A nanobody against a LuxR-related transcriptional regulator

The starting design was a 120-residue nanobody that sat against a helical patch of a LuxR C-terminal-related transcriptional regulator from the Rhizobium/Agrobacterium group. Every structure and binding outcome described here was computed, and none was measured.

Target sequence: MSLKILQIRPKSSGELEEMEPAPTDMSSMSVANELATLTKREKDVLRLIVQGRSAKEAAVDLAVSKRTIEVHRYNAMKKLRAKNTAQIAFRYASQLLASN

Starting nanobody: QVQLQESGGGLVQAGGSLRLSCAASGSTISNYVVDWDRQAPGKQRELVATIFPNGYTSYADSVKGRFTISRDNAKNTVYLQMNSLKPEDTAVYYCNALDPSAEDPDGPYWGQGTQVTVSS

Computed backbone of the complex, before any changes:
Amino acid sequence: MSLKILQIRPKSSGELEEMEPAPTDMSSMSVANELATLTKREKDVLRLIVQGRSAKEAAVDLAVSKRTIEVHRYNAMKKLRAKNTAQIAFRYASQLLASN
Amino acid sequence: QVQLQESGGGLVQAGGSLRLSCAASGSTISNYVVDWDRQAPGKQRELVATIFPNGYTSYADSVKGRFTISRDNAKNTVYLQMNSLKPEDTAVYYCNALDPSAEDPDGPYWGQGTQVTVSS
């Protein structure tokens, strides 16, 4: 009988399974450089957004108005040249969630 | 730097419609985050609607589906179309413009306000 098997480990980046191949280690430095253009609050907002929080929920979490969240999100998207939050999640979620 | 002038308020019966205008001078309004806020007597100012430079819009739950914010760049003007008006929409409506790149995003330029009164 086939005793193969241990091939069951999924890719190590399972939840953020790529849609284009993740670049090499230098790619992590490029993402880090792009995220370095954001303010602390912009990063805080994006971190919550990629975790699935709405702007209203993020406002409660950060103790600011929903409008303030939306302004930070707009500024962050402009700096990162992202068209929507799905692009943010796809490109940056690993780095945003790894850093605090 | 930017100056704002609201207009279009007035008295309207419940179920009616009004369109408010926020005409800007001194700067290009499409570079700003523009809000409509309202304040009823004795109540705190409430954010009603926002339009961003990229065209994204956001609404308070109480007006979603009834109010529409829009921008006409050629006229340097932001509008609030208010449909299906209710007596609880009675307030002074203010527009404000915030430069999103400013260090204090809560320090916007304000207009003088326009009164909206909805009678039953």
């Amino acid at each position: 009988m086939s005793l193969k098997i241990l091939q069951i480990r999924p890719k190590s980046s399972g939840e953020l399974e790529e849609m284009e191949p993740a670049p090499t280690d230098m790619s992590s430095m490029s993402v880090a450089n792009e995220l370095a253009t954001l303010t602390k609050r912009e990063k805080d907002v994006l971190r919550l957004i990629v975790q699935g929080r709405s702007a209203k929920e993020a406002a409660v979490d950060l103790a600011v108005s929903k409008r303030t969240i939306e302004v930070h999100r707009y500024n962050a998207m402009k700096k990162l040249r992202a068209k929507n939050t799905a692009q943010i999640a796809f490109r940056y979620a690993s780095q945003l969630l790894a850093s605090n | 730097q930017v100056q704002l002038q609201e207009s279009g308020g007035g008295l309207v019966q419940a179920g009616g419609s009004l369109r408010l205008s926020c005409a800007a001078s001194g700067s290009t309004i499409s570079n700003y985050v523009v809000d409509w806020d309202r304040q009823a007597p004795g109540k705190q100012r409430e954010l009603v609607a926002t339009i961003f430079p990229n065209g994204y819009t956001s609404y308070a739950d109480s007006v979603k589906g009834r109010f529409t914010i829009s921008r006409d760049n050629a006229k340097n003007t932001v509008y609030l179309q208010m449909n299906s008006l209710k007596p609880e929409d009675t307030a002074v409506y203010y527009c404000n413009a915030l430069d999103p790149s400013a260090e204090d995003p809560d320090g916007p330029y304000w207009g003088q306000g326009t009164q909206v009164t909805v009678s039953s």

Residues are numbered sequentially along each chain, without an antibody numbering scheme. The binder's D35, in CDR1, formed a salt bridge with target R67, against which framework L47 also rested. In CDR2, F52 covered target E70, V71 and Y74, while P53 and N54 leaned on Y74. Binder Y56 hydrogen-bonded to target R73, and S58 to target K66 and E70. Framework D61 paired with target K56. From CDR3, P100 lay against target Y74 and made a backbone hydrogen bond to N75. Each mutant was compared with the baseline, the best design up to that point.

The S58N mutant was built from the starting design and was predicted to be the weaker binder. Serine had hydrogen-bonded to target K66 and E70, whereas the asparagine mutant could not be placed reliably. An amide can make similar bonds, but its longer reach may not have suited the spacing.

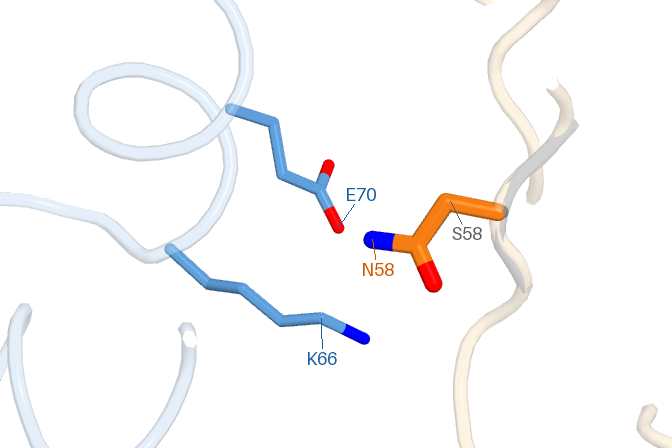
S58N overlaid on the earlier pose near target K66 and E70, with the old side chain gray, the new one orange and target residues blue. Throughout, dashed lines are the polar contacts of just the one model drawn; only those that persist from model to model count as bonds in the text.

For L98V, in CDR3, the prediction was that binding went up. Leucine and valine both only grazed target R67, so the contacts did not explain the gain. This mutant became the baseline.

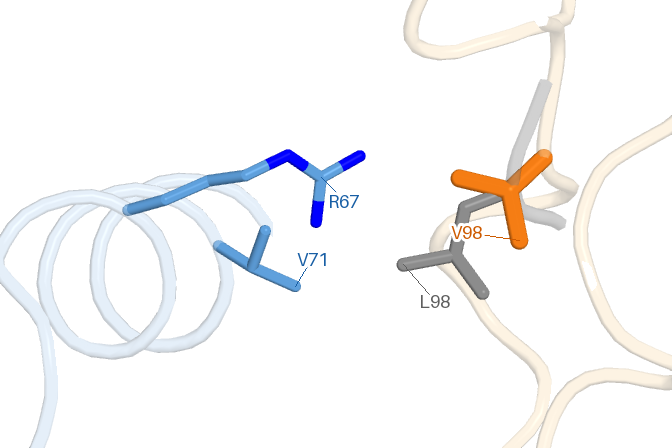
L98V beside target R67 and V71.

Y56G, in CDR2, was predicted to disfavor binding strongly. Glycine removed the tyrosine that had hydrogen-bonded to target R73, and no dependable complex emerged. Losing the ring and hydroxyl, and perhaps loosening the backbone, probably cost an anchor.

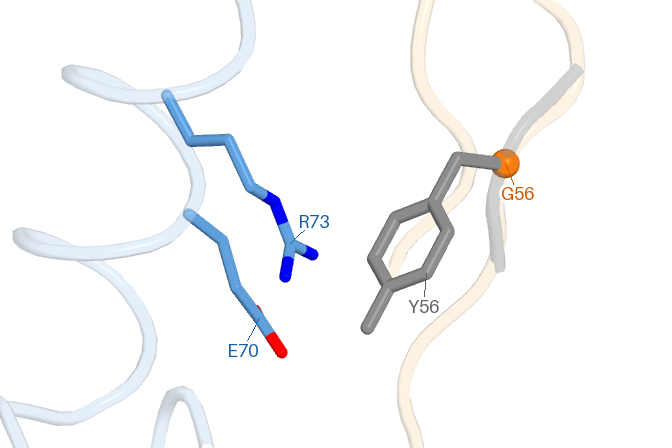
Y56G overlaid on the earlier pose near target E70 and R73.

The V98I mutant was modelled as a far weaker binder. Valine had brushed target R67, and with isoleucine the pose became uncertain. Crowding was possible, although the equally large leucine had been accommodated, so size alone was not the explanation.

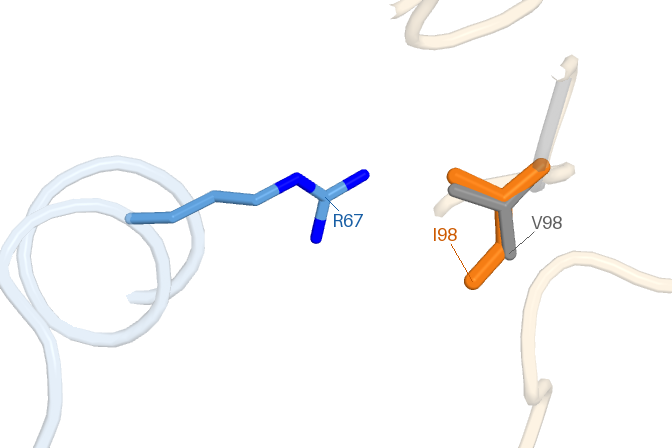
V98I overlaid on the earlier pose beside target R67.

The call for V34M/P105L/D106E was a rise in predicted binding. None of the old residues had held a steady contact, nor did M34 in CDR1 or E106 in CDR3. L105, however, packed against target V71 and made a backbone hydrogen bond to R67. Replacing proline frees the backbone, and leucine suits a nonpolar neighbor, but the gain could not be assigned to one mutation. All three were carried forward.

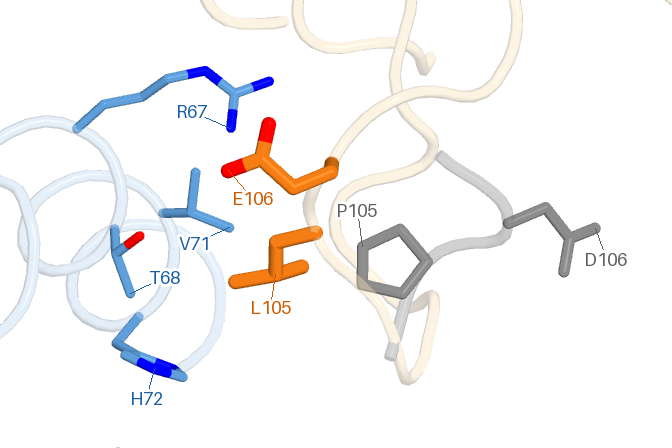
P105L and D106E near target R67, T68, V71 and H72, with the old binder overlaid on the new pose.

Together, the CDR3 mutations N96D/P100A/L105F weighed heavily against predicted binding. N96 had made no steady contact, but P100 had engaged target Y74 and N75, and L105 had engaged R67 and V71. The mutant had no trustworthy pose. A looser loop, a bulkier ring or the added charge could each have contributed.

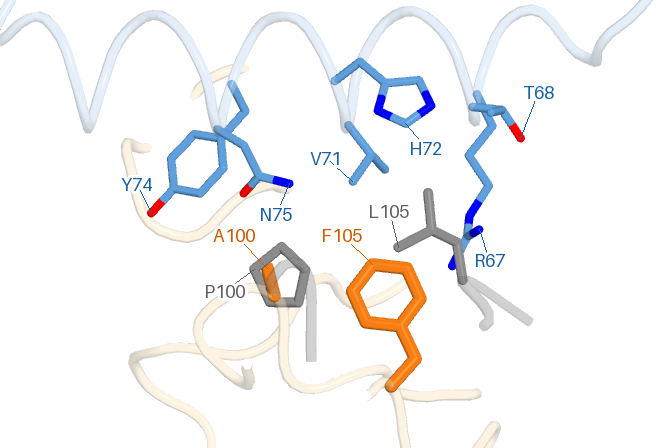
P100A and L105F overlaid on the earlier pose near target R67, T68, V71, H72, Y74 and N75.

Built from the same baseline, N54D was expected to bind far more weakly. Asparagine had rested on target Y74, and the aspartate mutant found no convincing placement. The change added a charge while keeping nearly the same shape, and the old contact offered no clear reason for so large a drop.

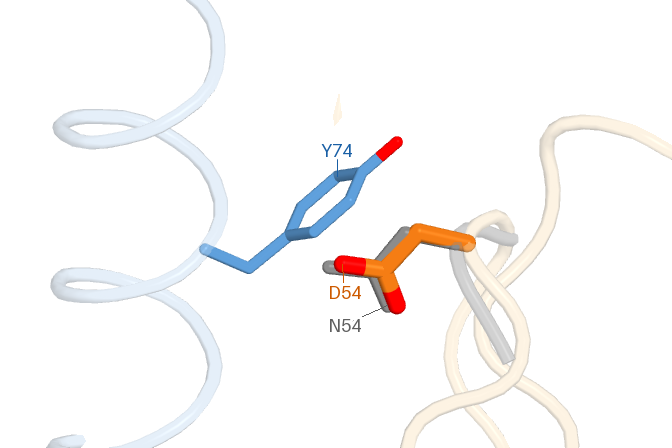
N54D overlaid on the earlier pose beside target Y74.

For D35W/P100I/L105V, computed binding fell sharply. Tryptophan could not replace the salt bridge from D35 to target R67, while the other mutations altered the CDR3 residues touching target Y74, N75, R67 and V71. No reliable pose remained. The lost charge pair was a plausible cause, but it was not tested alone.

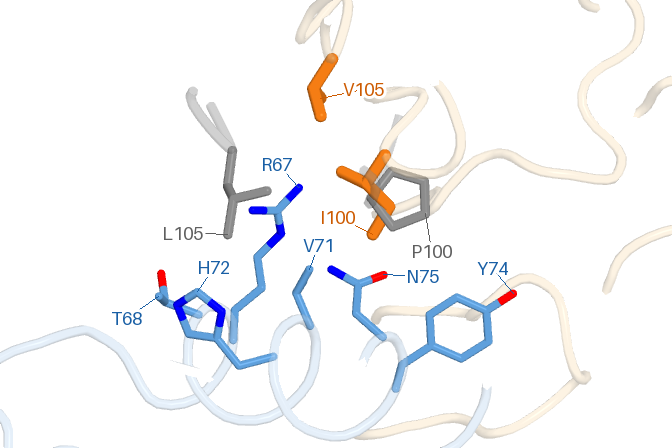
L105V and P100I overlaid on the earlier pose near target R67, T68, V71, H72, Y74 and N75.

F52L/V98L/E103A was predicted to disfavor binding. Leucine at 52 kept target E70 and Y74 but lost V71, suggesting that the broad phenyl ring covered this surface better. Position 98 still only grazed target R67, and 103 had no steady contact before or after. New contacts from binder V33, T50 and E106 to target V71, R67 and S65, respectively, did not compensate. The mutant also undid the favorable L98V, so F52L could not take all the blame.

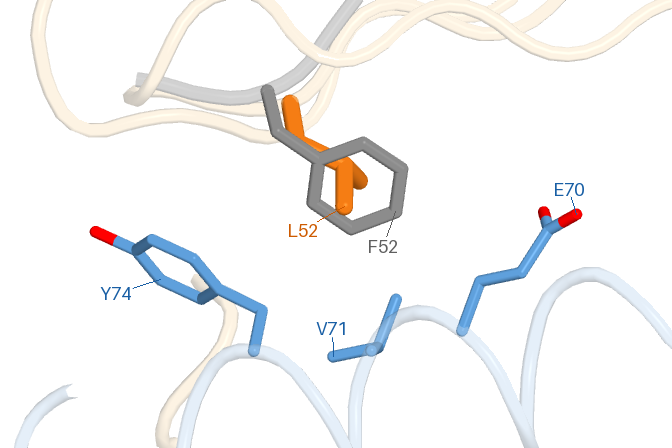
F52L beside target E70, V71 and Y74.

The S58T mutant came out as the weaker binder in the prediction. Threonine lost serine's hydrogen bonds to target K66 and E70 and merely brushed E70. Binder Y56 lost the packing and hydrogen bond it had by then formed with E70, and D61 lost its salt bridge to target K56. Although binder V33, L105 and E106 gained contacts, the extra methyl group seemed to unsettle a whole polar network.

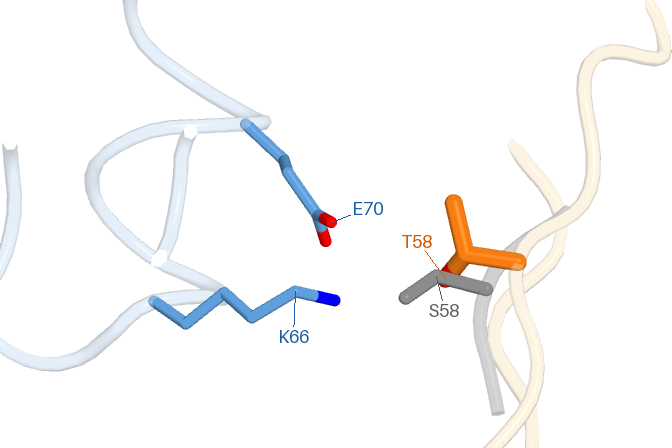
S58T beside target K66 and E70.

With V33Y/F52A/V98E, predicted binding was far down. Both valines had lightly touched target R67, and F52 had spanned target E70, V71 and Y74. The mutant could not be positioned with confidence. Stripping away the ring while putting larger residues near R67 may have spoiled the fit, even though glutamate complements arginine in charge.

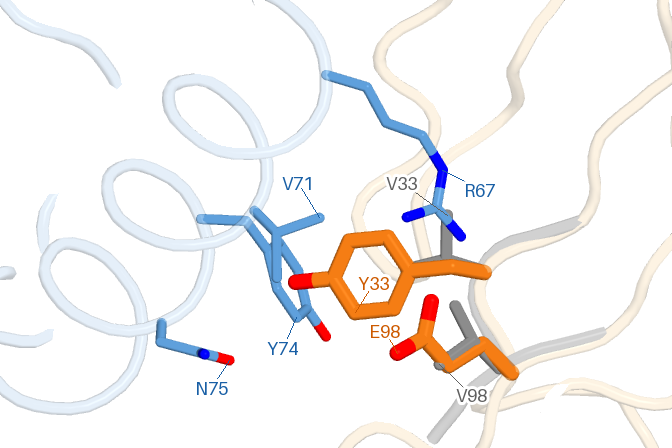
V33Y and V98E overlaid on the earlier pose near target R67, V71, Y74 and N75.

S101R, in CDR3, strongly disfavored binding in the model. Serine had just reached target N75, while arginine made no steady contact. So faint a lost contact hardly explained the result, though repulsion from nearby target K78 was one possibility.

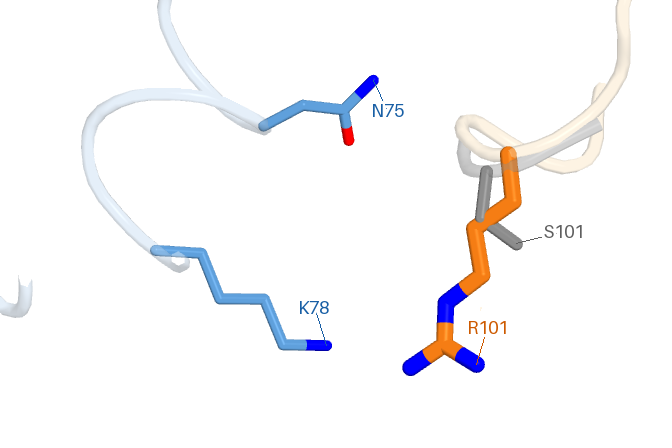
S101R near target N75 and K78.

The P108G mutant was predicted to be the stronger binder and became the baseline. Neither residue at this CDR3 position had a steady target contact. Elsewhere, binder N96 gained a hydrogen bond to target R67, V98 packed against R67, and E106 hydrogen-bonded to target S65. Glycine's flexibility probably let the loop settle closer.

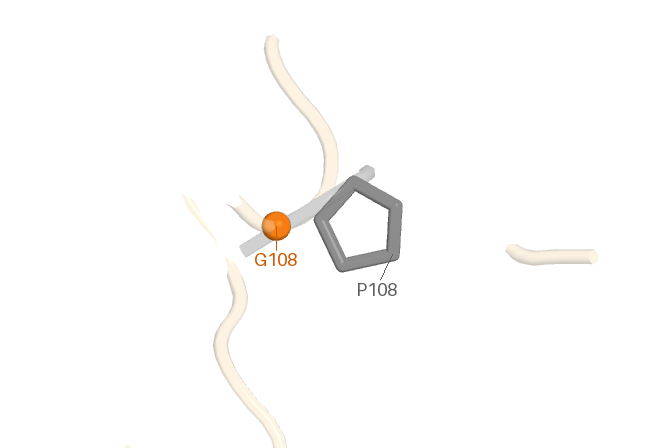
P108G, with no target residue close enough to be drawn.

When N54D was made on this baseline, predicted binding was essentially flat. Aspartate packed on target Y74 as asparagine had, and it was not kept. Its earlier penalty therefore seemed to depend on the surrounding design, or on uncertainty in the prediction, and did not show a general intolerance of charge here.

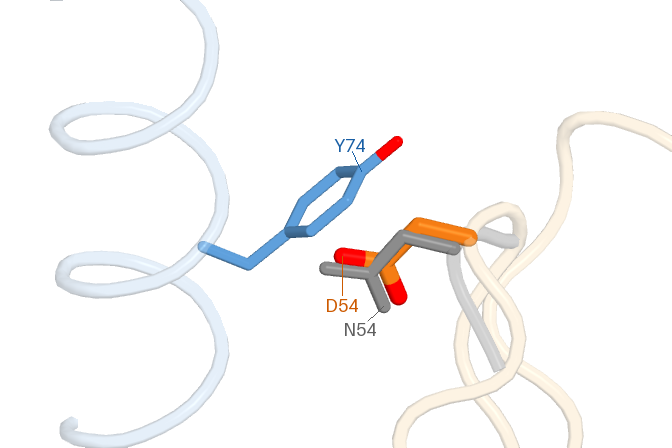
N54D beside target Y74.

N54F was computed to be strongly unfavorable for binding. Phenylalanine still lay against target Y74, and packing was gained between binder D35 and target R67, and between binder L105 and target T68 and H72. These contacts did not account for the drop. An aromatic partner for the tyrosine was evidently not enough.

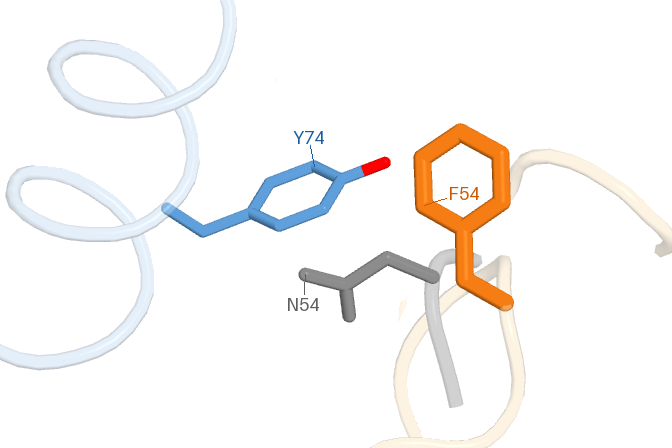
N54F beside target Y74.

The V98Y mutant was expected to bind more weakly than the baseline. Tyrosine packed on target V71 instead of R67. Binder L105 lost its own contact with V71, and the hydrogen bonds from N96 to target R67 and from E106 to target S65 disappeared. The large ring appeared to displace its CDR3 neighbors.

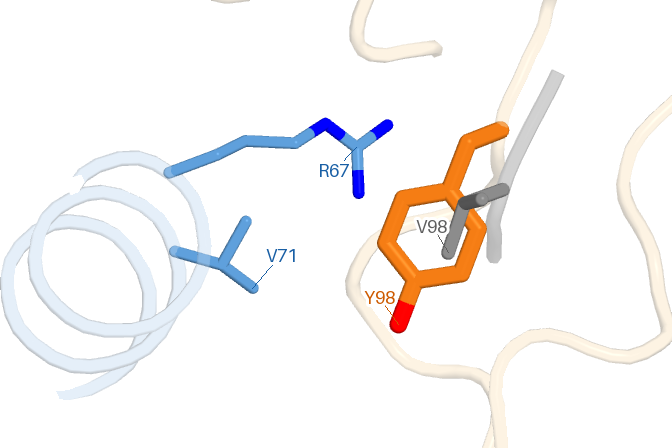
V98Y beside target R67 and V71.

For V98T, the prediction put binding up. Threonine has nearly valine's shape but carries a hydroxyl, and it replaced packing on target R67 with a hydrogen bond. Binder D35 regained packing on R67, while N96 and E106 lost their hydrogen bonds to the target. A small polar group apparently suited the arginine well enough to outweigh those losses, and T98 was kept.

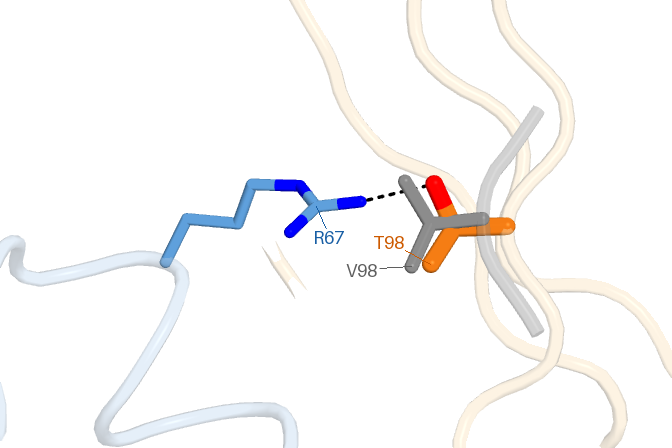
V98T beside target R67.

S58T, made on the T98 baseline, was predicted to disfavor binding. Threonine again gave up the hydrogen bonds to target K66 and E70 for a glancing contact with E70. Binder Y56 lost its hold on E70, and D35 its packing on target R67. Added packing by binder V33, T98 and L105 did not offset this, reinforcing the inference that serine's small size mattered.

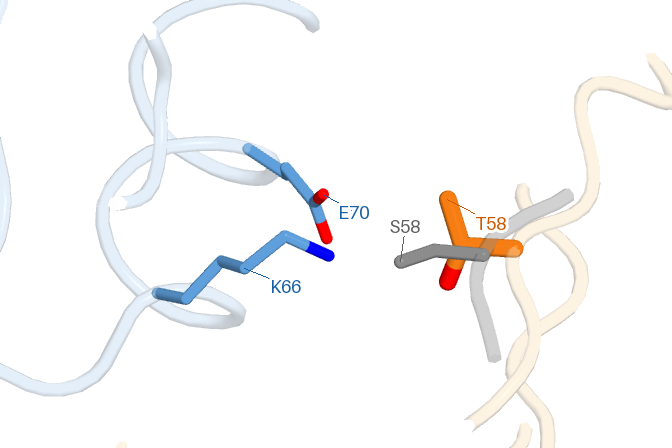
S58T beside target K66 and E70.

The best design overall was thus the V98T mutant, which differed from the start by V34M/L98T/P105L/D106E/P108G. Its interface was modelled with confidence, and it was predicted to bind far better than the starting nanobody.

Final nanobody: QVQLQESGGGLVQAGGSLRLSCAASGSTISNYVMDWDRQAPGKQRELVATIFPNGYTSYADSVKGRFTISRDNAKNTVYLQMNSLKPEDTAVYYCNATDPSAEDLEGGYWGQGTQVTVSS

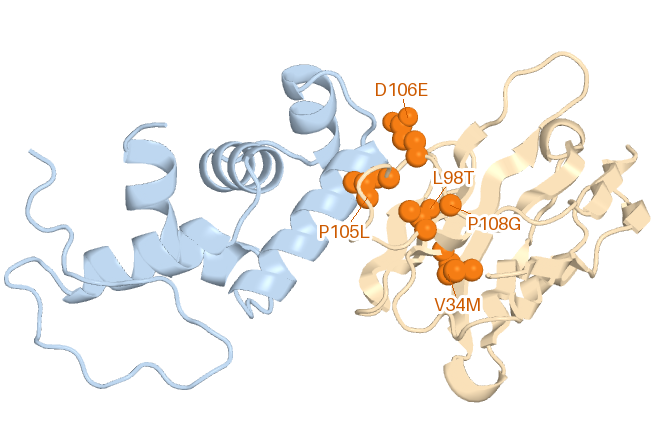
The whole final complex, with the target pale blue, the binder pale orange and the side chains that differ from the start as orange spheres.

The predictions favored a binder that surrounded target R67 with an acid at 35, a small hydroxyl-bearing residue at 98 and a backbone hydrogen bond from 105. Target V71 and Y74 were best covered by binder F52, L105 and P100, although these were only changed in combinations. Along the charged edge, the models favored tyrosine at 56 for target E70 and R73 and serine at 58 for K66 and E70, with D61 paired to target K56. Binder K64 remained near the like-charged target K66, an untested liability. Glycine at 108 helped without touching the target. The predictions argued against enlarging 58, bulky residues at 98, phenylalanine at 54, arginine at 101 and removing the tyrosine at 56. Extra packing elsewhere did not make up for breaking the polar network around target E70.